User: Here is the target, a cytochrome c domain-containing protein from Pseudomonadota: MGFTTRLRPLTVSLLLFSATAIQAEIPSPDSDESIAKGSELYMHFCTECHGKDGRALMDVISDATDLTDPDVYYNGSTREDIYRSISDGAGVGMPPWKTQLSDEQDIWHLVNFIRSLWTEEQRSAQ

And the starting nanobody, numbered sequentially rather than by an antibody scheme: QVQLAETGGGLVQPGGARTLSCAASESISSFQMIGWYRQAPGKPRELVAEITPAGYASYGDSLKGRFTISRDNAANTVNLQMNNLAPEDTALYYCNAFAFINGEARDYWGQGTQVTVSS

This is the structural model for those sequences.
């Protein structure tokens, strides 16, 4: 008569799982939410040099890259190449953005938006 | 077909104020940028103010902080409050919306509303 229940050692396992949840995931290239966030950032920070449409057709700043043509990217057009160009800068005319865009997800949102300016064929080739 | 309709233009005395409103046939949140341009006779069209879906606003350099753009999502309008108006503000004021539709950049323009600042 009488049953004894022992609930003992669960606290250690919970601590280990909590530590792994800190890292943010790289946003999916096809995520509409990520592209929309990238569009907000682009309209805020990038259009003075690259134009609203990404074509960089402005007379005053002739060194800006036409973002709609991945073949003309100076540092390459892989997702990682674009991330690095935004984060660290590219040449004298594209400053590093890492300090103003300190959330790494924001730079990935910009990468996803920039790639959304390409044709589907262009995105598949990269 | 996106349509933009401006209201609130007219004759105003120097130092006066006026609010322009732009109503859109689509949700104003579907445009990457929406705002106001103006064109005075014999001058190129110039940016007055524009605003993103999240509320980031930009203004033309010559406005000296006299104008304020705002979004009214409930009314589906973008509004321009103009204060301390001067004769040089006399122009045709256009609503403009910019969007990507199926990956292609599109600009939409209203017909414009005249603001005339008399002496």
């Amino acid at each position: 008569m009488g049953f004894t229940t022992r609930l003992r050692p669960l606290t250690v396992s919970l601590l280990l799982f909590s530590a792994t949840a800190i890292q943010a995931e790289i946003p999916s290239p096809d995520s509409d939410e990520s592209i929309a966030k990238g569009s907000e950032l682009y309209m805020h920070f990038c259009t003075e040099c690259h134009g609203k449409d990404g074509r960089a057709l402005m007379d005053v700043i002739s060194d800006a890259t036409d973002l709609t043509d991945p073949d003309v990217y100076y540092n390459g057009s892989t997702r990682e190449d674009i991330y690095r160009s935004i984060s660290d800068g590219a040449g004298v005319g594209m400053p590093p953005w890492k300090t103003q865009l300190s959330d790494e997800q924001d730079i990935w949102h910009l990468v996803n938006f920039i790639r959304s300016l390409w044709t589907e064929e262009q995105r598949s080739a990269q | 077909q996106v349509q933009l309709a401006e209201t609130g233009g007219g004759l105003v005395q120097p130092g006066g104020a006026r609010t322009l409103s732009c109503a859109a046939s689509e949700s104003i949140s579907s445009f990457q940028m929406i705002g106001w341009y103006r064109q005075a006779p014999g001058k190129p069209r110039e940016l007055v103010a524009e605003i993103t879906p999240a509320g980031y606003a930009s203004y033309g350099d010559s406005l000296k902080g006299r104008f304020t753009i705002s979004r009214d999502n409930a009314a589906n309008t973008v509004n321009l409050q103009m204060n301390n108006l001067a004769p040089e503000d006399t122009a045709l004021y256009y609503c403009n919306a910019f969007a990507f539709i199926n990956g292609e950049a599109r600009d939409y323009w209203g017909q414009g509303t005249q603001v005339t600042v008399s002496s």

Where does it sit?

Advisor: It covers the target's helical residues Ser39, Glu40, Leu41, Met43, His44, Phe113, Ser116 and Leu117, and loop residues Lys52 and Asp53. All structures and binding effects here are computed from a model's assessment of the interface, not measured.

User: What does A54E+F100L do to the nanobody?

Advisor: Predicted affinity is about unchanged, so the starting sequence remains the working design. In CDR2, Glu54 keeps alanine's packing and backbone hydrogen bond with target Glu40. In CDR3, Leu100 lies against target Asp53, Phe113 and Leu117, as phenylalanine does.

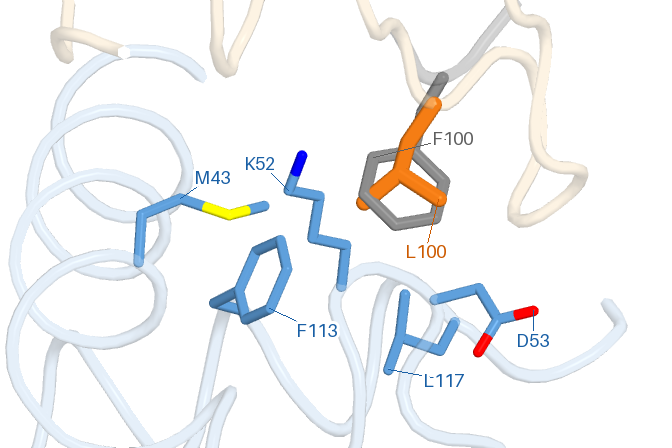
F100L near target Asp53, Phe113 and Leu117, with the old side chain gray, the new one orange and target residues blue. The close-ups each come from a single predicted structure, whose polar contacts are dashed; the description keeps to bonds found in a majority of the models.

User: What about M33Q+Y56R?

Advisor: It is predicted to bind far more weakly. Met33 in CDR1 normally rests on target Met43 and Lys52, and Tyr56 in CDR2 on target His44. With these more polar replacements, the model cannot place the nanobody reliably. Either mutation could be responsible.

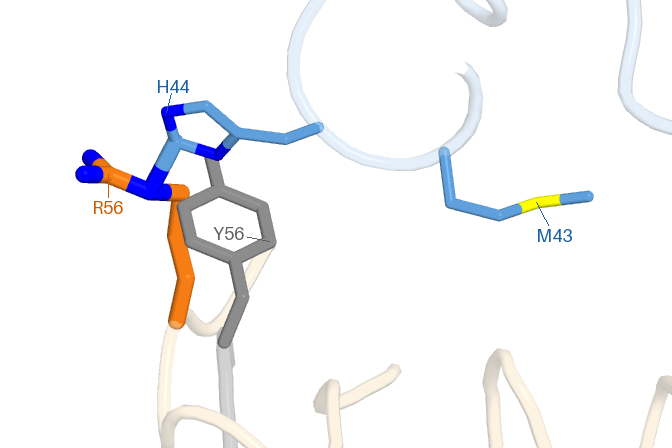
Y56R with target Met43 and His44.

User: And M33F+Y56W?

Advisor: This is expected to be a much weaker binder, with no dependable docking. Both side chains become bulkier and may crowd the target around Met43 and His44, though their effects cannot be separated.

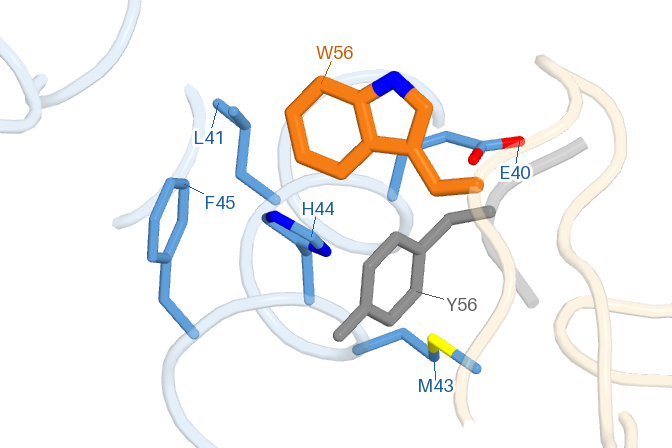
Y56W with target Glu40, Met43, His44 and Phe45.

User: How does Y56E+A105G fare?

Advisor: It is far inferior by the score, and its placement is uncertain. Glutamate removes the ring lying on target His44 and brings negative charge near target Glu40. Ala105 only grazes target Asp53, but glycine could loosen CDR3, so either might contribute.

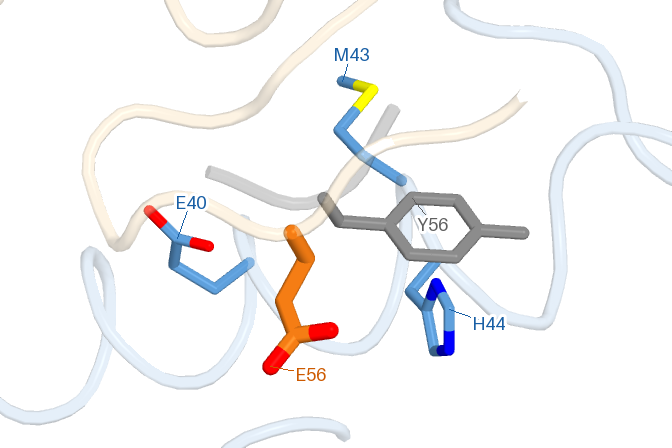
Y56E with target Glu40, Met43 and His44.

User: What about F100L alone?

Advisor: It is predicted to bind more tightly and becomes the working design. Leucine meets the same target residues, Asp53, Phe113 and Leu117, so the contacts don't explain the gain. A smaller hydrophobic group may simply fit better. The comparison also suggests that A54E cancels this benefit in the earlier pair.

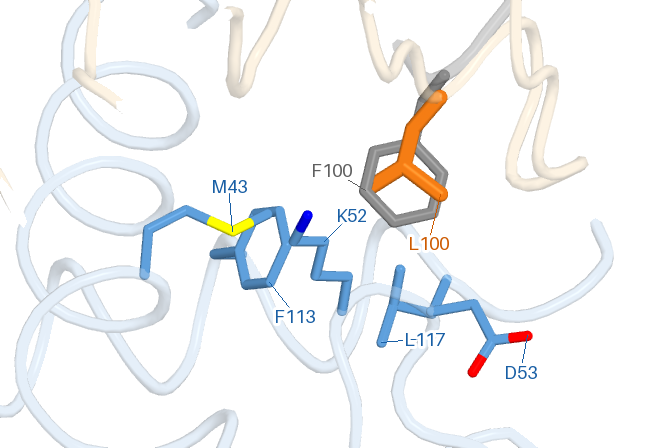
F100L with target Asp53, Phe113 and Leu117.

User: What does F98W do?

Advisor: It is computed to be strongly unfavorable. Phe98 in CDR3 nestles among target Met43, Lys52 and Asp53, whereas the tryptophan design has no trustworthy pose. The larger ring probably lacks room.

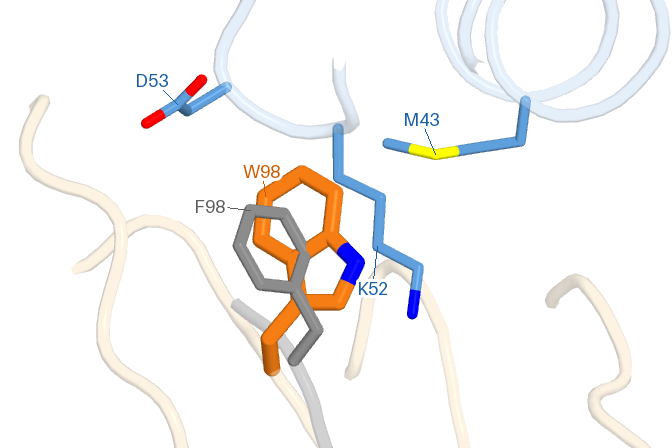
F98W laid onto the earlier design's pose, with target Met43, Lys52 and Asp53.

User: And E50R?

Advisor: Predicted affinity is much lower. Glu50 in CDR2 forms a salt bridge with target Lys52, and with arginine no convincing complex emerges. Reversing the charge likely turns attraction into repulsion.

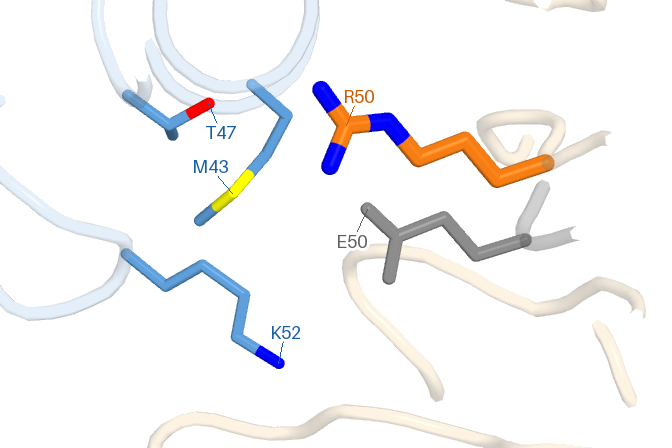
E50R with target Met43, Thr47 and Lys52.

User: What happens with S58N?

Advisor: This is expected to be a stronger binder, and the mutation joins F100L in the working design. Ser58 in CDR2 has no consistent partner, but asparagine hydrogen-bonds to target His44 and the backbone of target Met43. Its longer reach and amide group plausibly explain the gain, even though Leu100 loses contact with target Asp53.

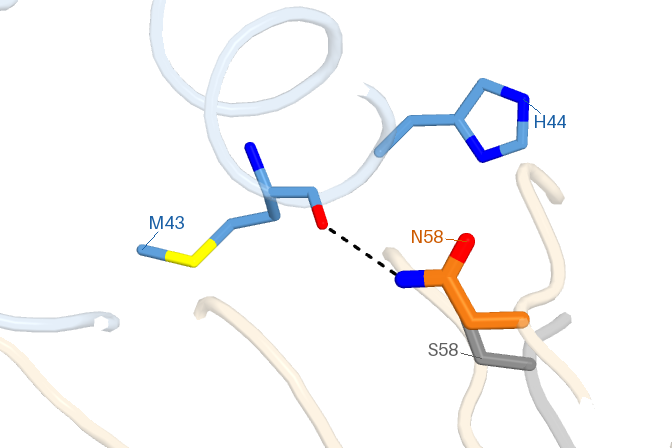
S58N with target Met43 and His44.

User: How about Q32N+A54E?

Advisor: It is about level by the score, so neither mutation is kept. In CDR1, Asn32 retains glutamine's packing on target Met43 and adds a hydrogen bond to target Ser39. Glu54 contacts target Glu40 as alanine does. Leu100 regains target Asp53, while Met33 loses target Lys52. Placing one glutamate beside another might offset a benefit from Asn32.

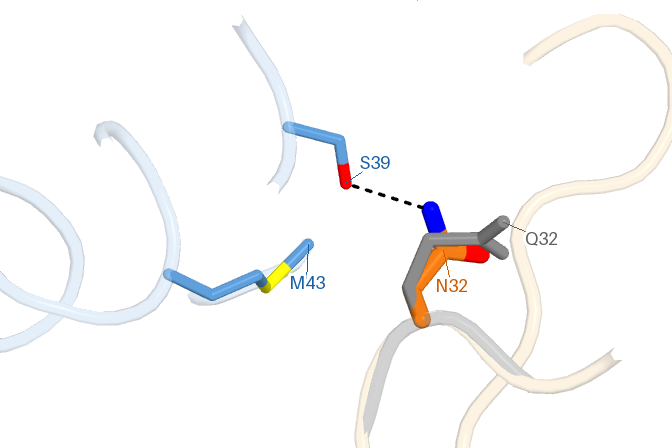
Q32N with target Ser39 and Met43.

User: What does A57T change?

Advisor: It is computed to be neutral and is not carried forward. Ala57 in CDR2 only brushes target His44, while Thr57 forms a backbone hydrogen bond to it. Tyr56 also picks up target Leu41, and Leu100 target Asp53. Extra contacts evidently need not improve the prediction.

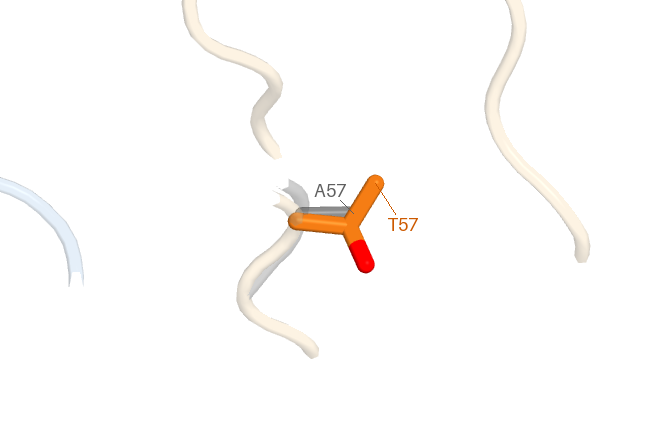
A close-up of A57T, with no target residue near enough to be drawn.

User: And Y56L?

Advisor: Predicted affinity stays about the same, and Tyr56 remains. Leucine covers target Glu40 and His44, just as tyrosine does in the working design. The ring and hydroxyl therefore seem dispensable if an uncharged side chain of suitable size fills the space.

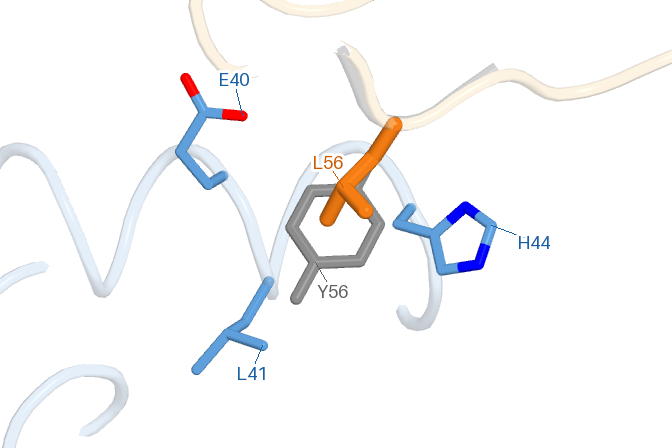
Y56L with target Glu40, Leu41 and His44.

User: What about Q32N+M33L?

Advisor: The pair is superior by the score, and both mutations enter the working design. Asn32 adds the hydrogen bond to target Ser39 while staying against target Met43. Leu33 preserves methionine's hydrophobic packing on target Met43 and Lys52, and Leu100 regains target Asp53. Neither mutation appears alone, so the credit belongs to the pair.

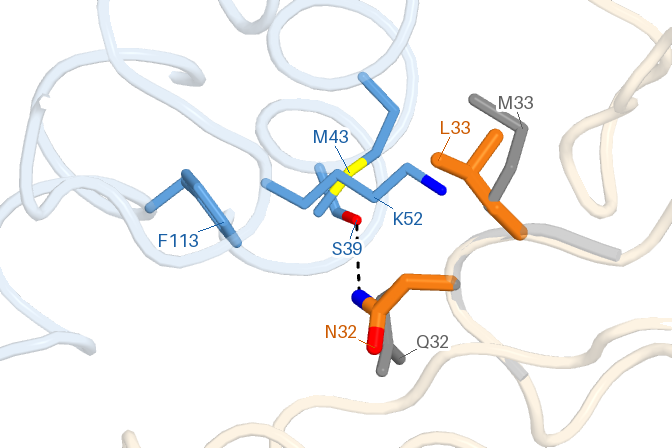
Q32N+M33L with target Ser39, Met43, Lys52 and Phe113.

User: How does T52R+P53T fare?

Advisor: It is predicted to bind much more weakly, with no reliable arrangement on the target. Both original CDR2 residues press against target Glu40, and the threonine hydrogen-bonds to it. Arginine offers an opposite charge but may be too long, and losing proline may reshape the loop.

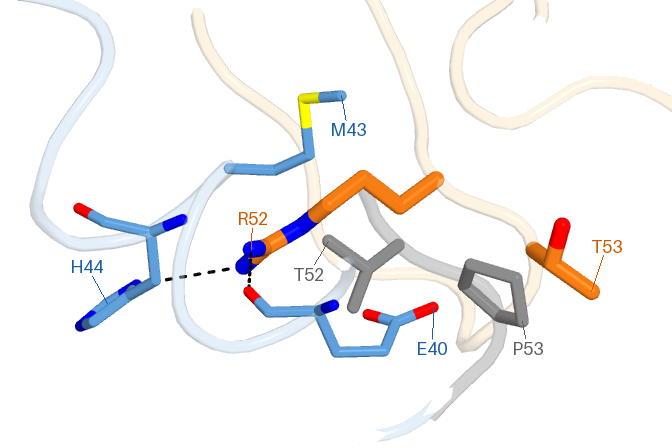
T52R+P53T with target Glu40, Met43 and His44.

User: What does Y56L do in this background?

Advisor: It is again computed to be neutral, and the working design keeps tyrosine. Either side chain lies on target Glu40 and His44, so the CDR1 mutations seem not to alter this tolerance.

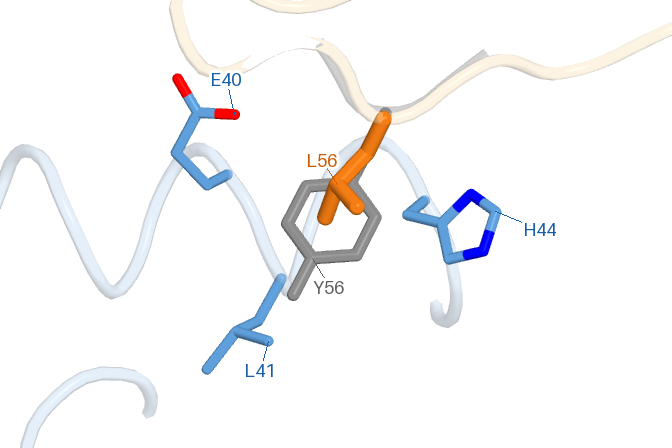
Y56L beside target Glu40, Leu41 and His44.

User: And N58V?

Advisor: Predicted affinity is lower, so Asn58 stays. Valine's side chain cannot make the hydrogen bonds to target His44 and the Met43 backbone, and it merely skims Met43. Leu100 picks up target Leu117, apparently without compensating. Together with the serine result, this suggests that position 58 needs both polarity and reach.

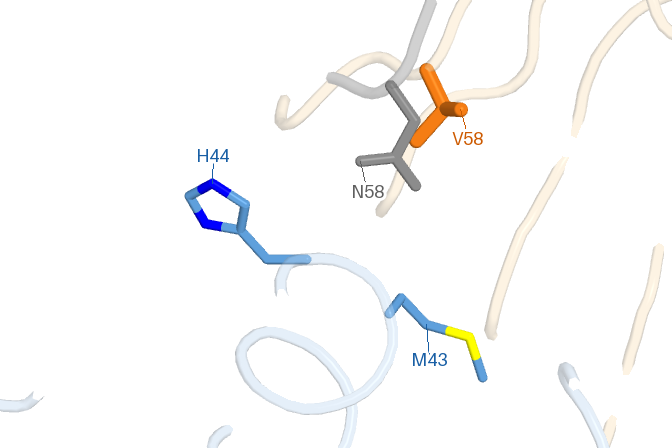
N58V with target Met43 and His44.

User: What about Y56L+N102G?

Advisor: It is expected to bind about equally well, and neither mutation is adopted. Leu56 again matches tyrosine's contacts with target Glu40 and His44. Position 102 in CDR3 has no lasting target contact as either asparagine or glycine.

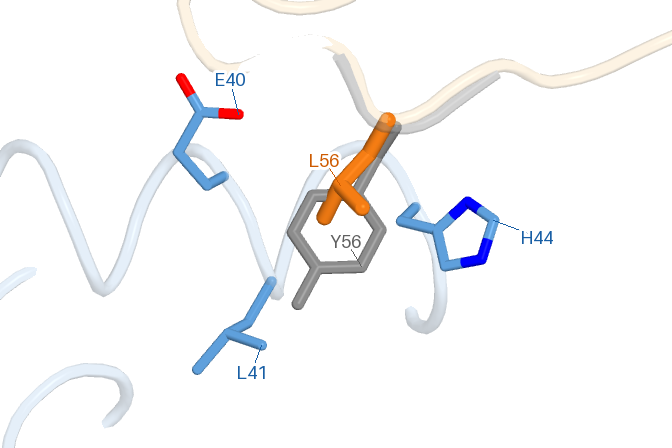
Y56L shown against target Glu40, Leu41 and His44.

User: Which design is best overall?

Advisor: The one carrying Q32N+M33L+S58N+F100L, which has a confidently modelled interface and is predicted to bind far more tightly than the start: QVQLAETGGGLVQPGGARTLSCAASESISSFNLIGWYRQAPGKPRELVAEITPAGYANYGDSLKGRFTISRDNAANTVNLQMNNLAPEDTALYYCNAFALINGEARDYWGQGTQVTVSS

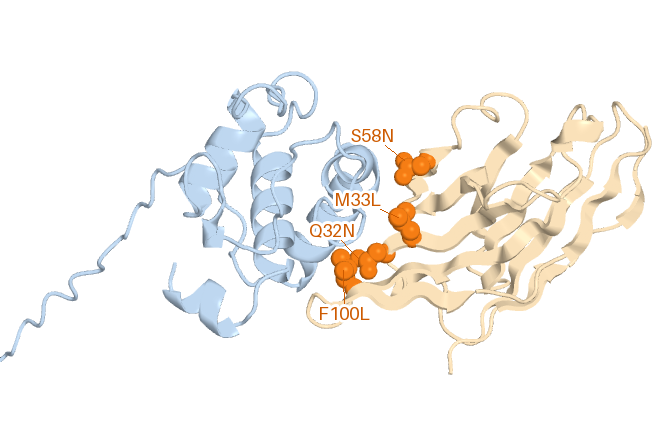
The whole final complex, with the target pale blue, the nanobody pale orange and the side chains that differ from the start as orange spheres.

User: What does this target want from a binder?

Advisor: The predictions favor moderately sized hydrophobic side chains bordered by well-placed polar ones. On the binder, Leu33 and Phe98 cover target Met43 and Lys52, while Leu100 meets target Asp53 and Phe113. Glu50 supplies the negative charge for target Lys52, which framework Tyr37 also hydrogen-bonds.

Along the target helix, the predictions favor short amides: binder Asn58 for His44 and the Met43 backbone, and Asn32, alongside Leu33, for Ser39. Binder Thr52, Pro53 and Ala54 hold target Glu40, and position 56 accepts tyrosine or leucine against Glu40 and His44.

They disfavor arginine at binder position 50, tryptophan at 98 and valine at 58, and glutamate at 54 seems unhelpful. Glutamine or phenylalanine at 33, charge or tryptophan at 56, and replacing Thr52 and Pro53 also look risky, although that evidence comes only from paired mutations.